Substitutions in a minibinder designed against an EthD domain-containing protein

The target was a bacterial EthD domain-containing protein.

Target sequence: MAKSLLIALTSPASANSVEDFTTWYEETHIPEIRAVIPSVTEVSRYVLASVGNAGNDLPRFLAVYEIDDADPTAAEAALGAAMGAGQLTMTAALDGTVNPPVLQFFRGI

Starting binder sequence: DEEAEELLSEEEREEKKENIRWFMIFFFPGDYRERLRSERGFEDYFRRMRTYFPDFPRLIREVMREAIQ

Predicted complex (target, then binder):
């Protein structure tokens, strides 16, 4: 069991952006996150399957980053610093307005 | 530093503004635009943004004001 987690809920900018979004996520975003947070040991991706998500037209994806550190504070600080330094590549295929990203760190219990 | 901000080309300015915009989207709570509408909320978030973008105070304010529109 992972000592802590980063979860990321994201949506593509449109239904037509899903392919570009997925390619960016897998080939660019995850590798950059792993470089910034070297304690990440595993990454898993999921798509929202609940029927209650019919409130808007954009699909919703979850990325779960398993972190081999019981205290995720350093990982969160590193991620913020990397974004502030312009070290994370963004894409027009990522929705920032209708269903913006939600990032949350969790400790194991 | 404000001097670094003035040296940016027009293209570099837009790139930095986009970076600031994504930072806010990723790290601020979903209702942050509402909190920016008050003077206290605006100044609180501006101070937090200065921690991550210390050399770009004018660009931070531009992006934050655009988010309120």
């Amino acid at each position: 069991m992972a000592k802590s987690l980063l979860i990321a809920l994201t949506s593509p900018a449109s239904a037509n952006s899903v392919e570009d979004f997925t390619t960016w996520y897998e080939e660019t975003h995850i590798p950059e996150i792993r470089a910034v947070i070297p304690s990440v040991t595993e990454v898993s991706r999921y798509v929202l399957a609940s029927v209650g998500n019919a409130g808007n037209d954009l699909p919703r994806f979850l990325a779960v980053y398993e972190i081999d550190d019981a205290d995720p504070t350093a990982a969160e600080a590193a991620l913020g610093a990397a974004m502030g330094a312009g070290q994370l590549t963004m894409t027009a295929a990522l929705d920032g307005t209708v269903n913006p990203p939600v990032l949350q760190f969790f400790r194991g219990i | 530093d404000e001097e670094a901000e003035e040296l940016l080309s027009e293209e570099e300015r837009e790139e930095k503004k986009e970076n600031i915009r994504w930072f806010m989207i990723f790290f601020f709570p979903g209702d942050y635009r509402e909190r920016l509408r008050s003077e206290r909320g605006f100044e609180d978030y501006f101070r937090r943004m200065r921690t991550y973008f210390p050399d770009f105070p004018r660009l931070i304010r531009e992006v934050m004001r655009e988010a309120i529109q």

All structures and binding outcomes described here were computed, and none was measured.

Candidate 1. Phe26Ser and Phe53Gln were made in the starting binder, the initial baseline. Phe26, in the binder's second helix, lay against target Met83, Met90, Leu94, Pro101 and Leu103, while Phe53, in a loop, rested on target Gly84. The candidate ranked far worse and was discarded. It could not be placed reliably on the target, probably because polar side chains replaced rings that had covered nonpolar surface.

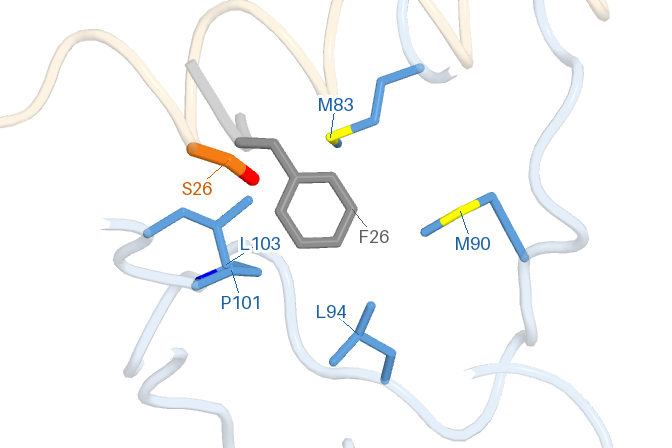
Phe26Ser beside target Met83, Met90, Leu94, Pro101 and Leu103, with the old side chain in gray, the new one in orange and target residues in blue. Dashes in these pictures mark polar contacts in a single prediction; a bond that most other predictions lack is treated as absent in the text.

Candidate 2. Phe23Arg was combined with Phe26Gln. Phe23 covered target Gly80 and Met83, one helical turn from where Phe26 met the target's methionine and leucine cluster. Predicted affinity decreased sharply, and the baseline was kept. No dependable binding geometry emerged. Arginine and glutamine are costly to withdraw from water, and this largely hydrophobic surface probably offered little compensation.

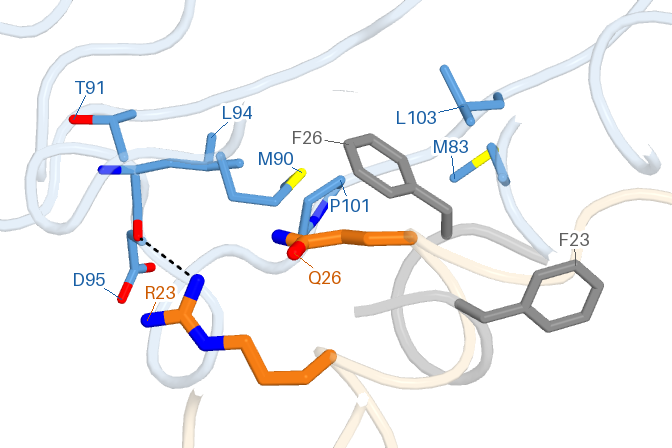
Phe26Gln and Phe23Arg with target Met83, Met90, Leu94, Pro101 and Leu103.

Candidate 3. Trp22Tyr and Phe26Glu altered neighbouring turns of the second helix. Trp22 touched target Met90, Leu94 and Gly96, sharing the first two with Phe26. The modelled interaction became much weaker, so neither substitution was retained. The binder's position was uncertain. A carboxylate among nonpolar side chains was a likely liability, although the smaller ring at position 22 may also have contributed.

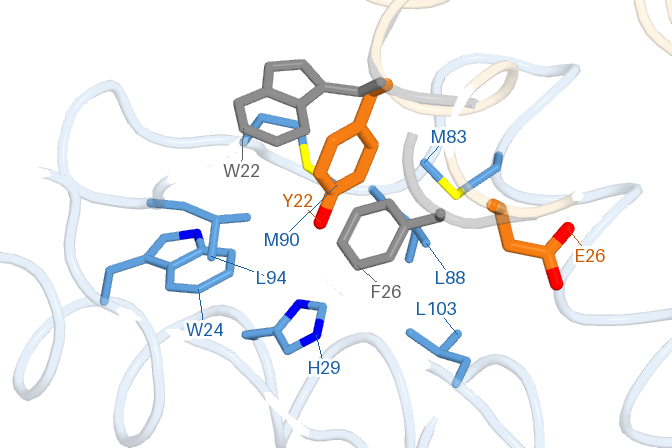
Trp22Tyr and Phe26Glu laid onto the earlier design's pose, near target His29, Met83, Met90, Leu94 and Leu103.

Candidate 4. Asn19Asp and Phe27Met were introduced in the second helix. Asn19 formed a hydrogen bond to the backbone of target Met83, and Phe27 lay against target Leu79, Gly80 and Met83. This candidate ranked better and became the baseline. Asp19 lost the hydrogen bond and only grazed target Gly86, whereas Met27 kept the ring's partners and binder Phe26 gained contact with target His29. Flexible methionine may have let the helix settle more closely, but the two substitutions were not tested separately.

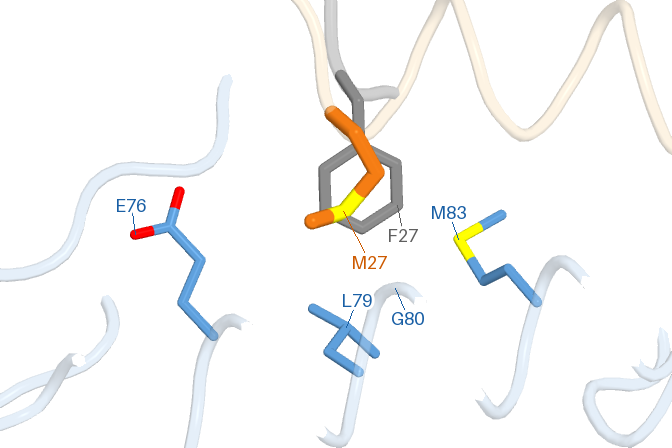
Phe27Met with target Glu76, Leu79, Gly80 and Met83.

Candidate 5. The substitutions were Trp22Asp, Tyr52Phe and Phe53Leu. In the new baseline, Trp22 reached target Pro101 as well as Met90, Leu94 and Gly96. Tyr52, in the binder's fourth helix, covered target Gly80 and Ala81, with Phe53 on Gly84. A large decrease in predicted affinity left the baseline in place. The complex was poorly defined, plausibly because a short, charged aspartate could not replace the broad indole against the target's loop residues.

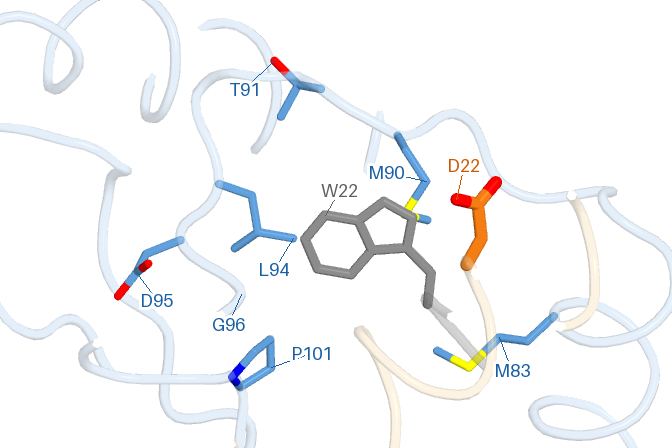
Trp22Asp with target Met90, Leu94, Gly96 and Pro101.

Candidate 6. Phe23Tyr, Ile25Pro and Phe53Leu were applied together. Phe23 contacted target Gly80 and Met83, Ile25 contacted Gly96 and Pro101, and Phe53 contacted Gly84. The candidate ranked far below the baseline and was dropped. No trustworthy arrangement of the two chains was found. Proline lacks a backbone amide hydrogen and may have distorted the main binding helix, though the other substitutions could have added to the loss.

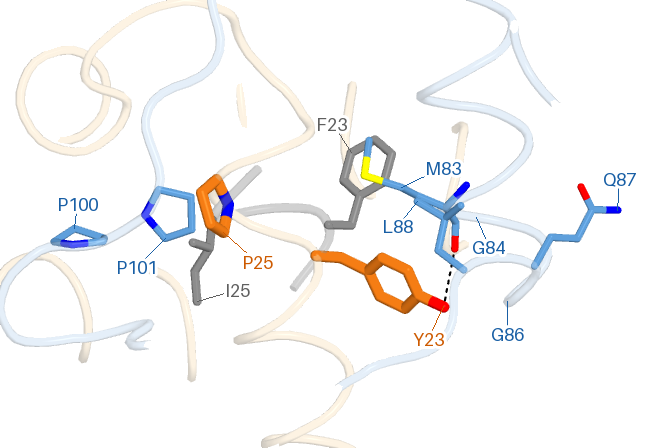
Phe23Tyr and Ile25Pro near target Met83, Gly84, Pro100 and Pro101.

Candidate 7. Phe26Ser was paired with Tyr52Phe. Phe26 now touched target His29 in addition to its hydrophobic partners, and Tyr52 lay on target Gly80 and Ala81. The modelled interaction weakened greatly, and the pair was rejected. The binder had no well-supported placement. Position 52 lost only a hydroxyl while position 26 lost an entire ring, making the latter the likelier cause.

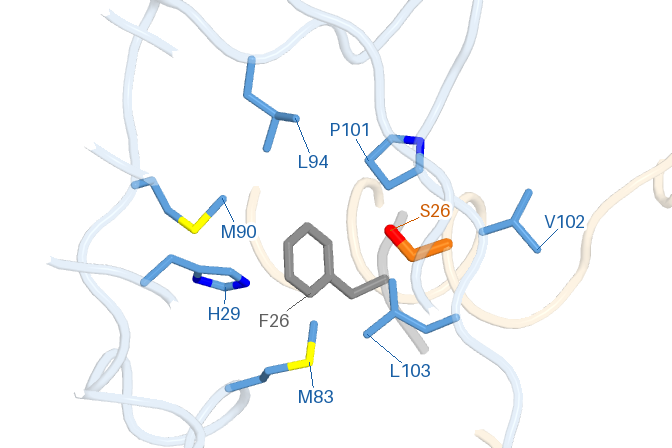
Phe26Ser with target His29, Met83, Met90, Leu94, Pro101 and Leu103.

Candidate 8. Trp22Tyr and Phe53Trp exchanged one aromatic residue for another at each site. Trp22 spanned target Met90, Leu94, Gly96 and Pro101, and Phe53 sat over target Gly84. Predicted affinity fell steeply, and the baseline stood. The binding mode could not be resolved. Aromatic character alone was apparently insufficient: tyrosine may have covered too little at position 22, or tryptophan may have crowded position 53.

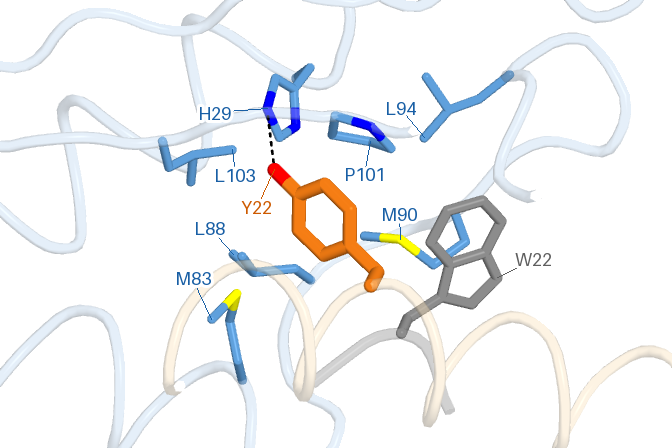
Trp22Tyr near target Met83, Met90, Leu94, Pro101 and Leu103.

Candidate 9. Phe23Val, Tyr52Val and Phe53Thr replaced the rings lying along the target helix at Gly80, Ala81, Met83 and Gly84. The result ranked much worse and was not carried forward. Val23 retained only target Met83, Val52 retained only Gly80, and Thr53 scarcely reached Gly84. Binder Phe26 also lost target His29. Glycine and alanine leave a helix surface flat and exposed, and short, branched side chains probably could not cover it as the rings had.

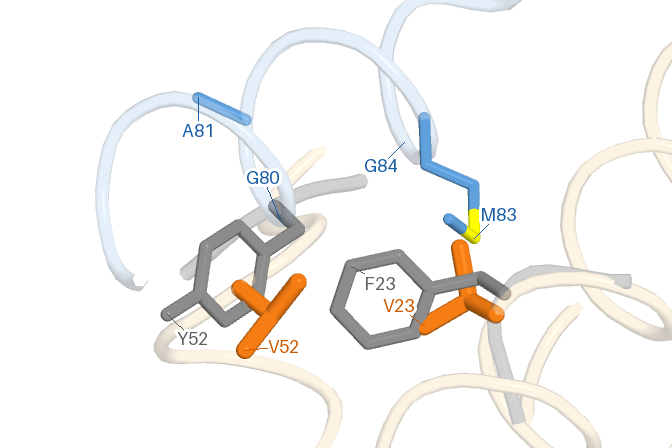
Phe23Val and Tyr52Val with target Gly80, Ala81, Met83 and Gly84.

Candidate 10. Lys16Tyr, Phe26Ile and Met27Arg all lay in the second helix. Lys16 brushed target Gly84, Phe26 occupied the hydrophobic cluster, and Met27 touched target Leu79, Gly80 and Met83. The modelled interaction was far weaker, so the baseline was unchanged. No reliable complex was obtained. Isoleucine may have lacked the reach of phenylalanine, and arginine may have brought charge too close to nonpolar surface.

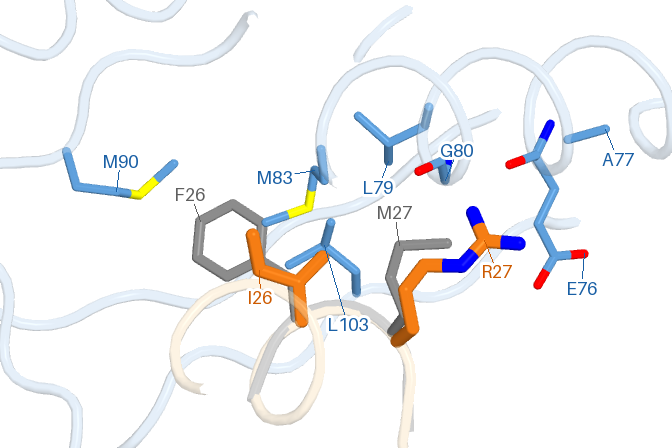
Phe26Ile and Met27Arg laid onto the earlier design's pose, near target Glu76, Leu79, Gly80, Met83, Met90 and Leu103.

Candidate 11. Lys16Tyr was combined with Phe23Ser and Tyr52Gln. Lys16 made only marginal contact with target Gly84, whereas Phe23 and Tyr52 both covered target Gly80, along with Met83 and Ala81 respectively. This combination ranked far worse and was set aside. Its position on the target remained uncertain. Removing both rings from Gly80 probably cost more than a peripheral tyrosine could restore.

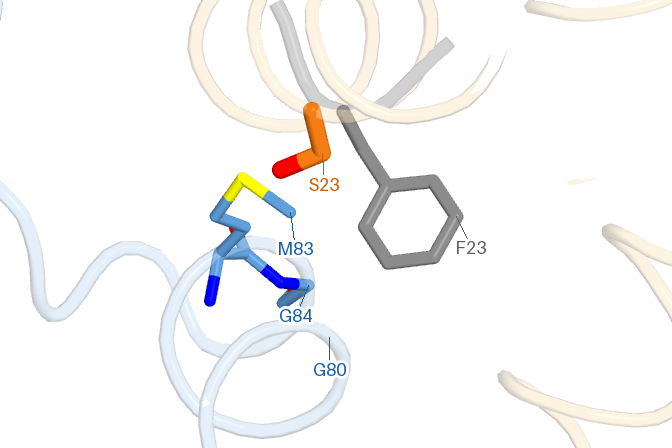
Phe23Ser with target Gly80, Met83 and Gly84.

Candidate 12. Asp1Ser changed the binder's N-terminus, and Gly30Pro changed the loop following its second helix. Neither original residue contacted the target consistently. Predicted affinity increased, and the candidate became the baseline. Ser1 made no steady contact, but Pro30 lay against Val102 on a target strand. Proline probably added nonpolar contact and may have stiffened the loop, although a contribution from Ser1 could not be excluded.

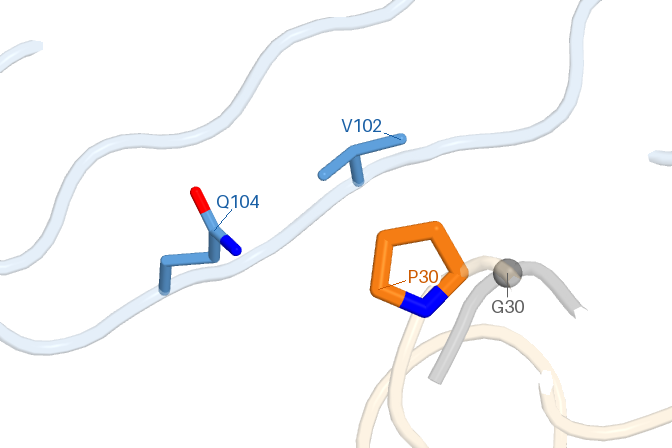
Gly30Pro with target Val102 and Gln104.

Candidate 13. Tyr52Gln and Phe53Ala replaced the adjacent rings over target Gly80, Ala81 and Gly84. The modelled interaction became markedly weaker, and both substitutions were discarded. Neither new residue held a steady contact. Binder Phe23 gained target Gly84, but Phe26 lost target His29 and Met27 lost target Leu79. These changes suggested that the two rings helped seat the second helix as well as supplying contacts of their own.

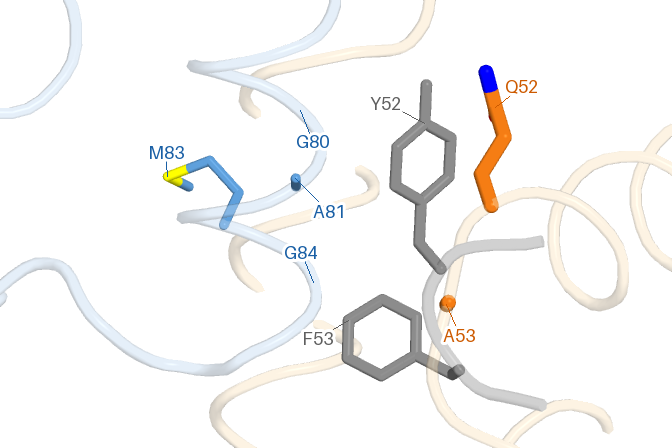
Tyr52Gln and Phe53Ala with target Gly80, Ala81, Met83 and Gly84.

Candidate 14. Phe23His, Tyr52Phe and Phe53Leu altered the residues facing target Gly80, Ala81, Met83 and Gly84. The candidate ranked far worse, leaving the baseline as it was. His23 kept its predecessor's partners and formed a hydrogen bond to the backbone of target Gly80. Phe52 touched target Ala77 and Gly80, Leu53 stayed on Gly84, and binder Met27 lost target Met83. These modest shifts did not readily explain so large a decline, though the cost of burying a polar imidazole may have outweighed its hydrogen bond.

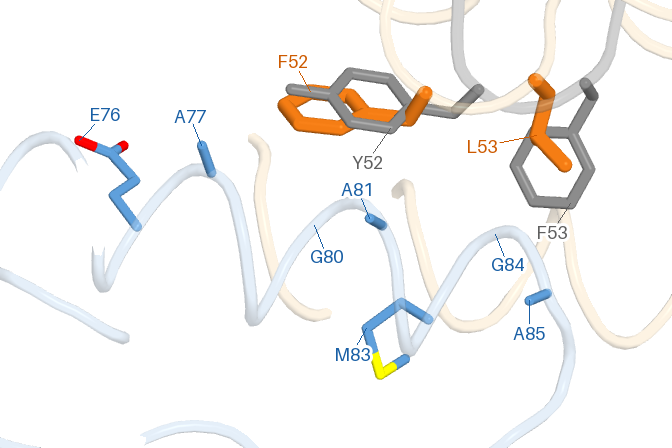
Tyr52Phe and Phe53Leu with target Ala77, Gly80, Ala81 and Gly84.

Candidate 15. Glu6Ser was made in the binder's first helix, with Glu43Arg and Met49Thr in its fourth. None of the original residues had a persistent target contact. The modelled interaction got stronger, and all three substitutions entered the baseline. The new residues also made no steady contact, so the contacts did not explain the gain. An effect on the binder's fold or overall charge was possible, but could not be assigned to any one substitution.

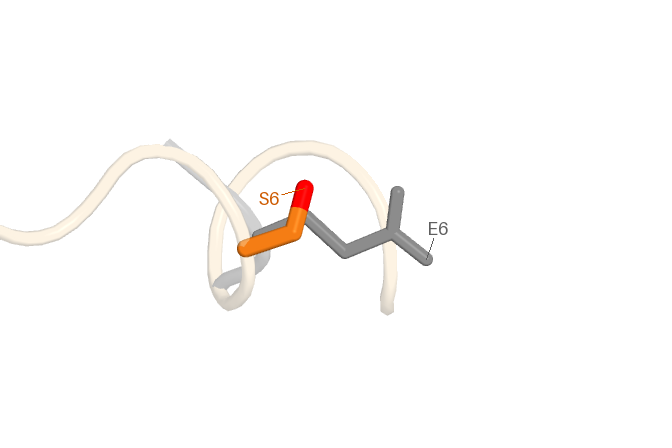
Glu6Ser, with no target residue close enough to be drawn.

Candidate 16. Phe23His was paired with Met27Phe, which restored the starting residue. Phe23 covered target Gly80 and Met83, and in this baseline Met27 reached target Glu76 as well as Leu79, Gly80 and Met83. Predicted affinity decreased greatly, and the pair was not kept. His23 lost Gly80 and Phe27 lacked the Glu76 contact. Binder Lys16 gained a hydrogen bond to the backbone of target Gly84, but binder Phe26 and Pro30 lost target His29 and Val102, respectively. The helix probably sat less closely, and again a new hydrogen bond did not compensate.

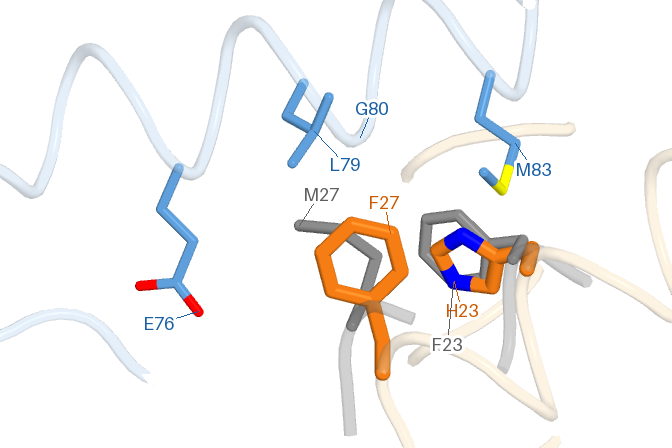
Met27Phe and Phe23His with target Glu76, Leu79, Gly80 and Met83.

Candidate 17. Arg21Gln accompanied Phe26Leu. Arg21 had no regular target partner, while Phe26 touched target His29, Met83, Met90, Leu94, Pro101 and Leu103. The candidate ranked much worse than the baseline, which was retained. Its binding geometry was unreliable. Leucine preserved hydrophobicity, so the loss suggested a need for the size and flat shape of phenylalanine, although an indirect role for Arg21 remained possible.

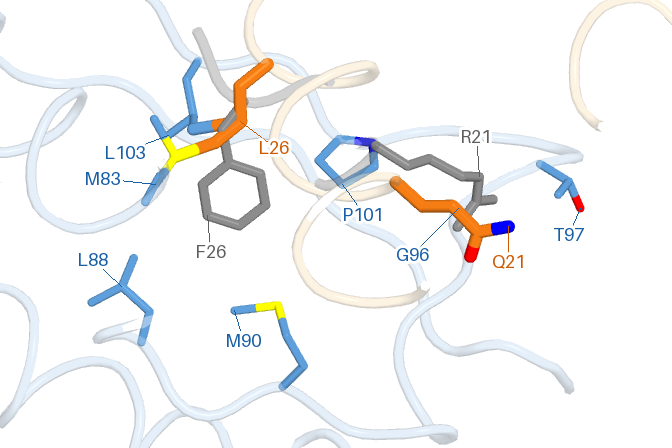
Phe26Leu and Arg21Gln near target Met83, Met90, Gly96, Pro101 and Leu103.

Candidate 18. The substitutions were Trp22Met and Met27Lys. Trp22 rested on target Met90, Leu94, Gly96 and Pro101, and Met27 on target Glu76, Leu79, Gly80 and Met83. A much weaker modelled interaction led to their rejection. The chains adopted no dependable arrangement. Methionine probably could not match the area of the indole, and any attraction between Lys27 and target Glu76 was apparently insufficient to rescue the pair.

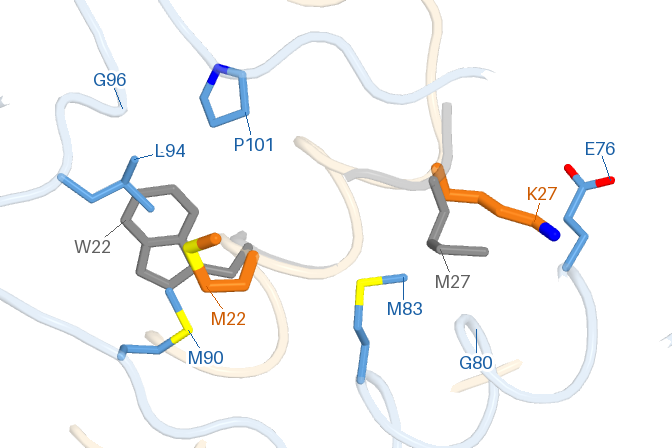
Trp22Met and Met27Lys with target Glu76, Gly80, Met83, Met90, Leu94, Gly96 and Pro101.

Candidate 19. Phe26Leu, Tyr52Leu and Phe53Leu replaced the ring in the target's hydrophobic cluster and those over target Gly80, Ala81 and Gly84. Predicted affinity decreased substantially, and the baseline was kept. Leu26 lost target His29 and Leu94, Leu52 lost Ala81, and Leu53 stayed on Gly84. Binder Asp19 settled against target Gly86, but Trp22, Met27 and Pro30 lost target Pro101, Glu76 and Val102, respectively. The smaller side chains appeared to preserve the centre of the interface while loosening its edges.

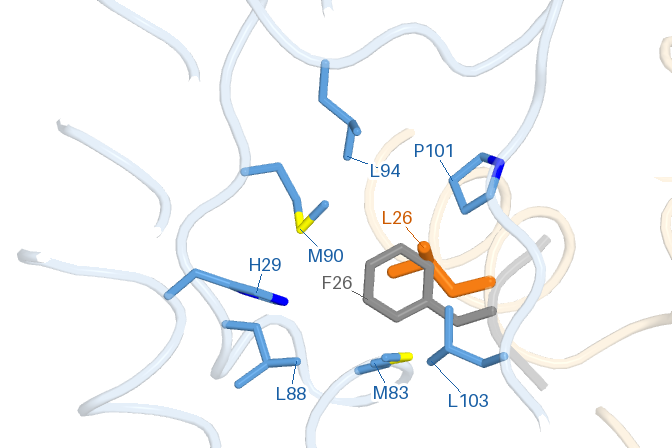
Phe26Leu with target His29, Met83, Met90, Leu94, Pro101 and Leu103.

The best design was candidate 15, which carried Asp1Ser, Glu6Ser, Asn19Asp, Phe27Met, Gly30Pro, Glu43Arg and Met49Thr. It ranked far better than the starting binder, and its interface was predicted with confidence.

Final binder sequence: SEEAESLLSEEEREEKKEDIRWFMIFMFPPDYRERLRSERGFRDYFRRTRTYFPDFPRLIREVMREAIQ

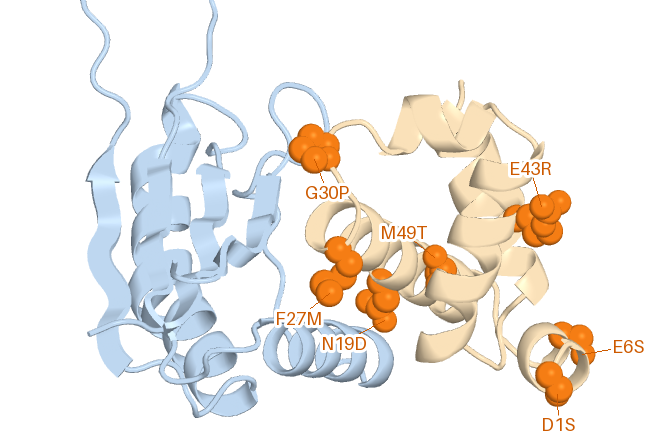
The final complex, with the target in pale blue, the binder in pale orange and side chains that differ from the start as orange spheres.

Overall, the predictions favored a broad nonpolar face built on the binder's second helix. Its centre was Phe26, against target His29, Met83, Met90, Leu94, Pro101 and Leu103, with Trp22 and Ile25 covering the neighbouring target loop residues. Along the target helix, the predictions favored flat rings at binder Phe23, Tyr52 and Phe53 over the exposed surface at Gly80, Ala81 and Gly84. They also favored flexible, uncharged methionine at binder position 27, beside target Leu79 and Met83, and proline at loop position 30, against target Val102.

The predictions disfavored charged, polar or smaller replacements for the rings, even hydrophobic ones, as well as combinations containing swaps between aromatic residues, a basic residue at position 27 or proline within the binding helix. Backbone hydrogen bonds did not make up for poorer nonpolar coverage. Because every candidate carried multiple substitutions, these preferences were inferred from combinations, but each design that ranked better kept Trp22, Phe23, Ile25, Phe26, Tyr52 and Phe53 intact.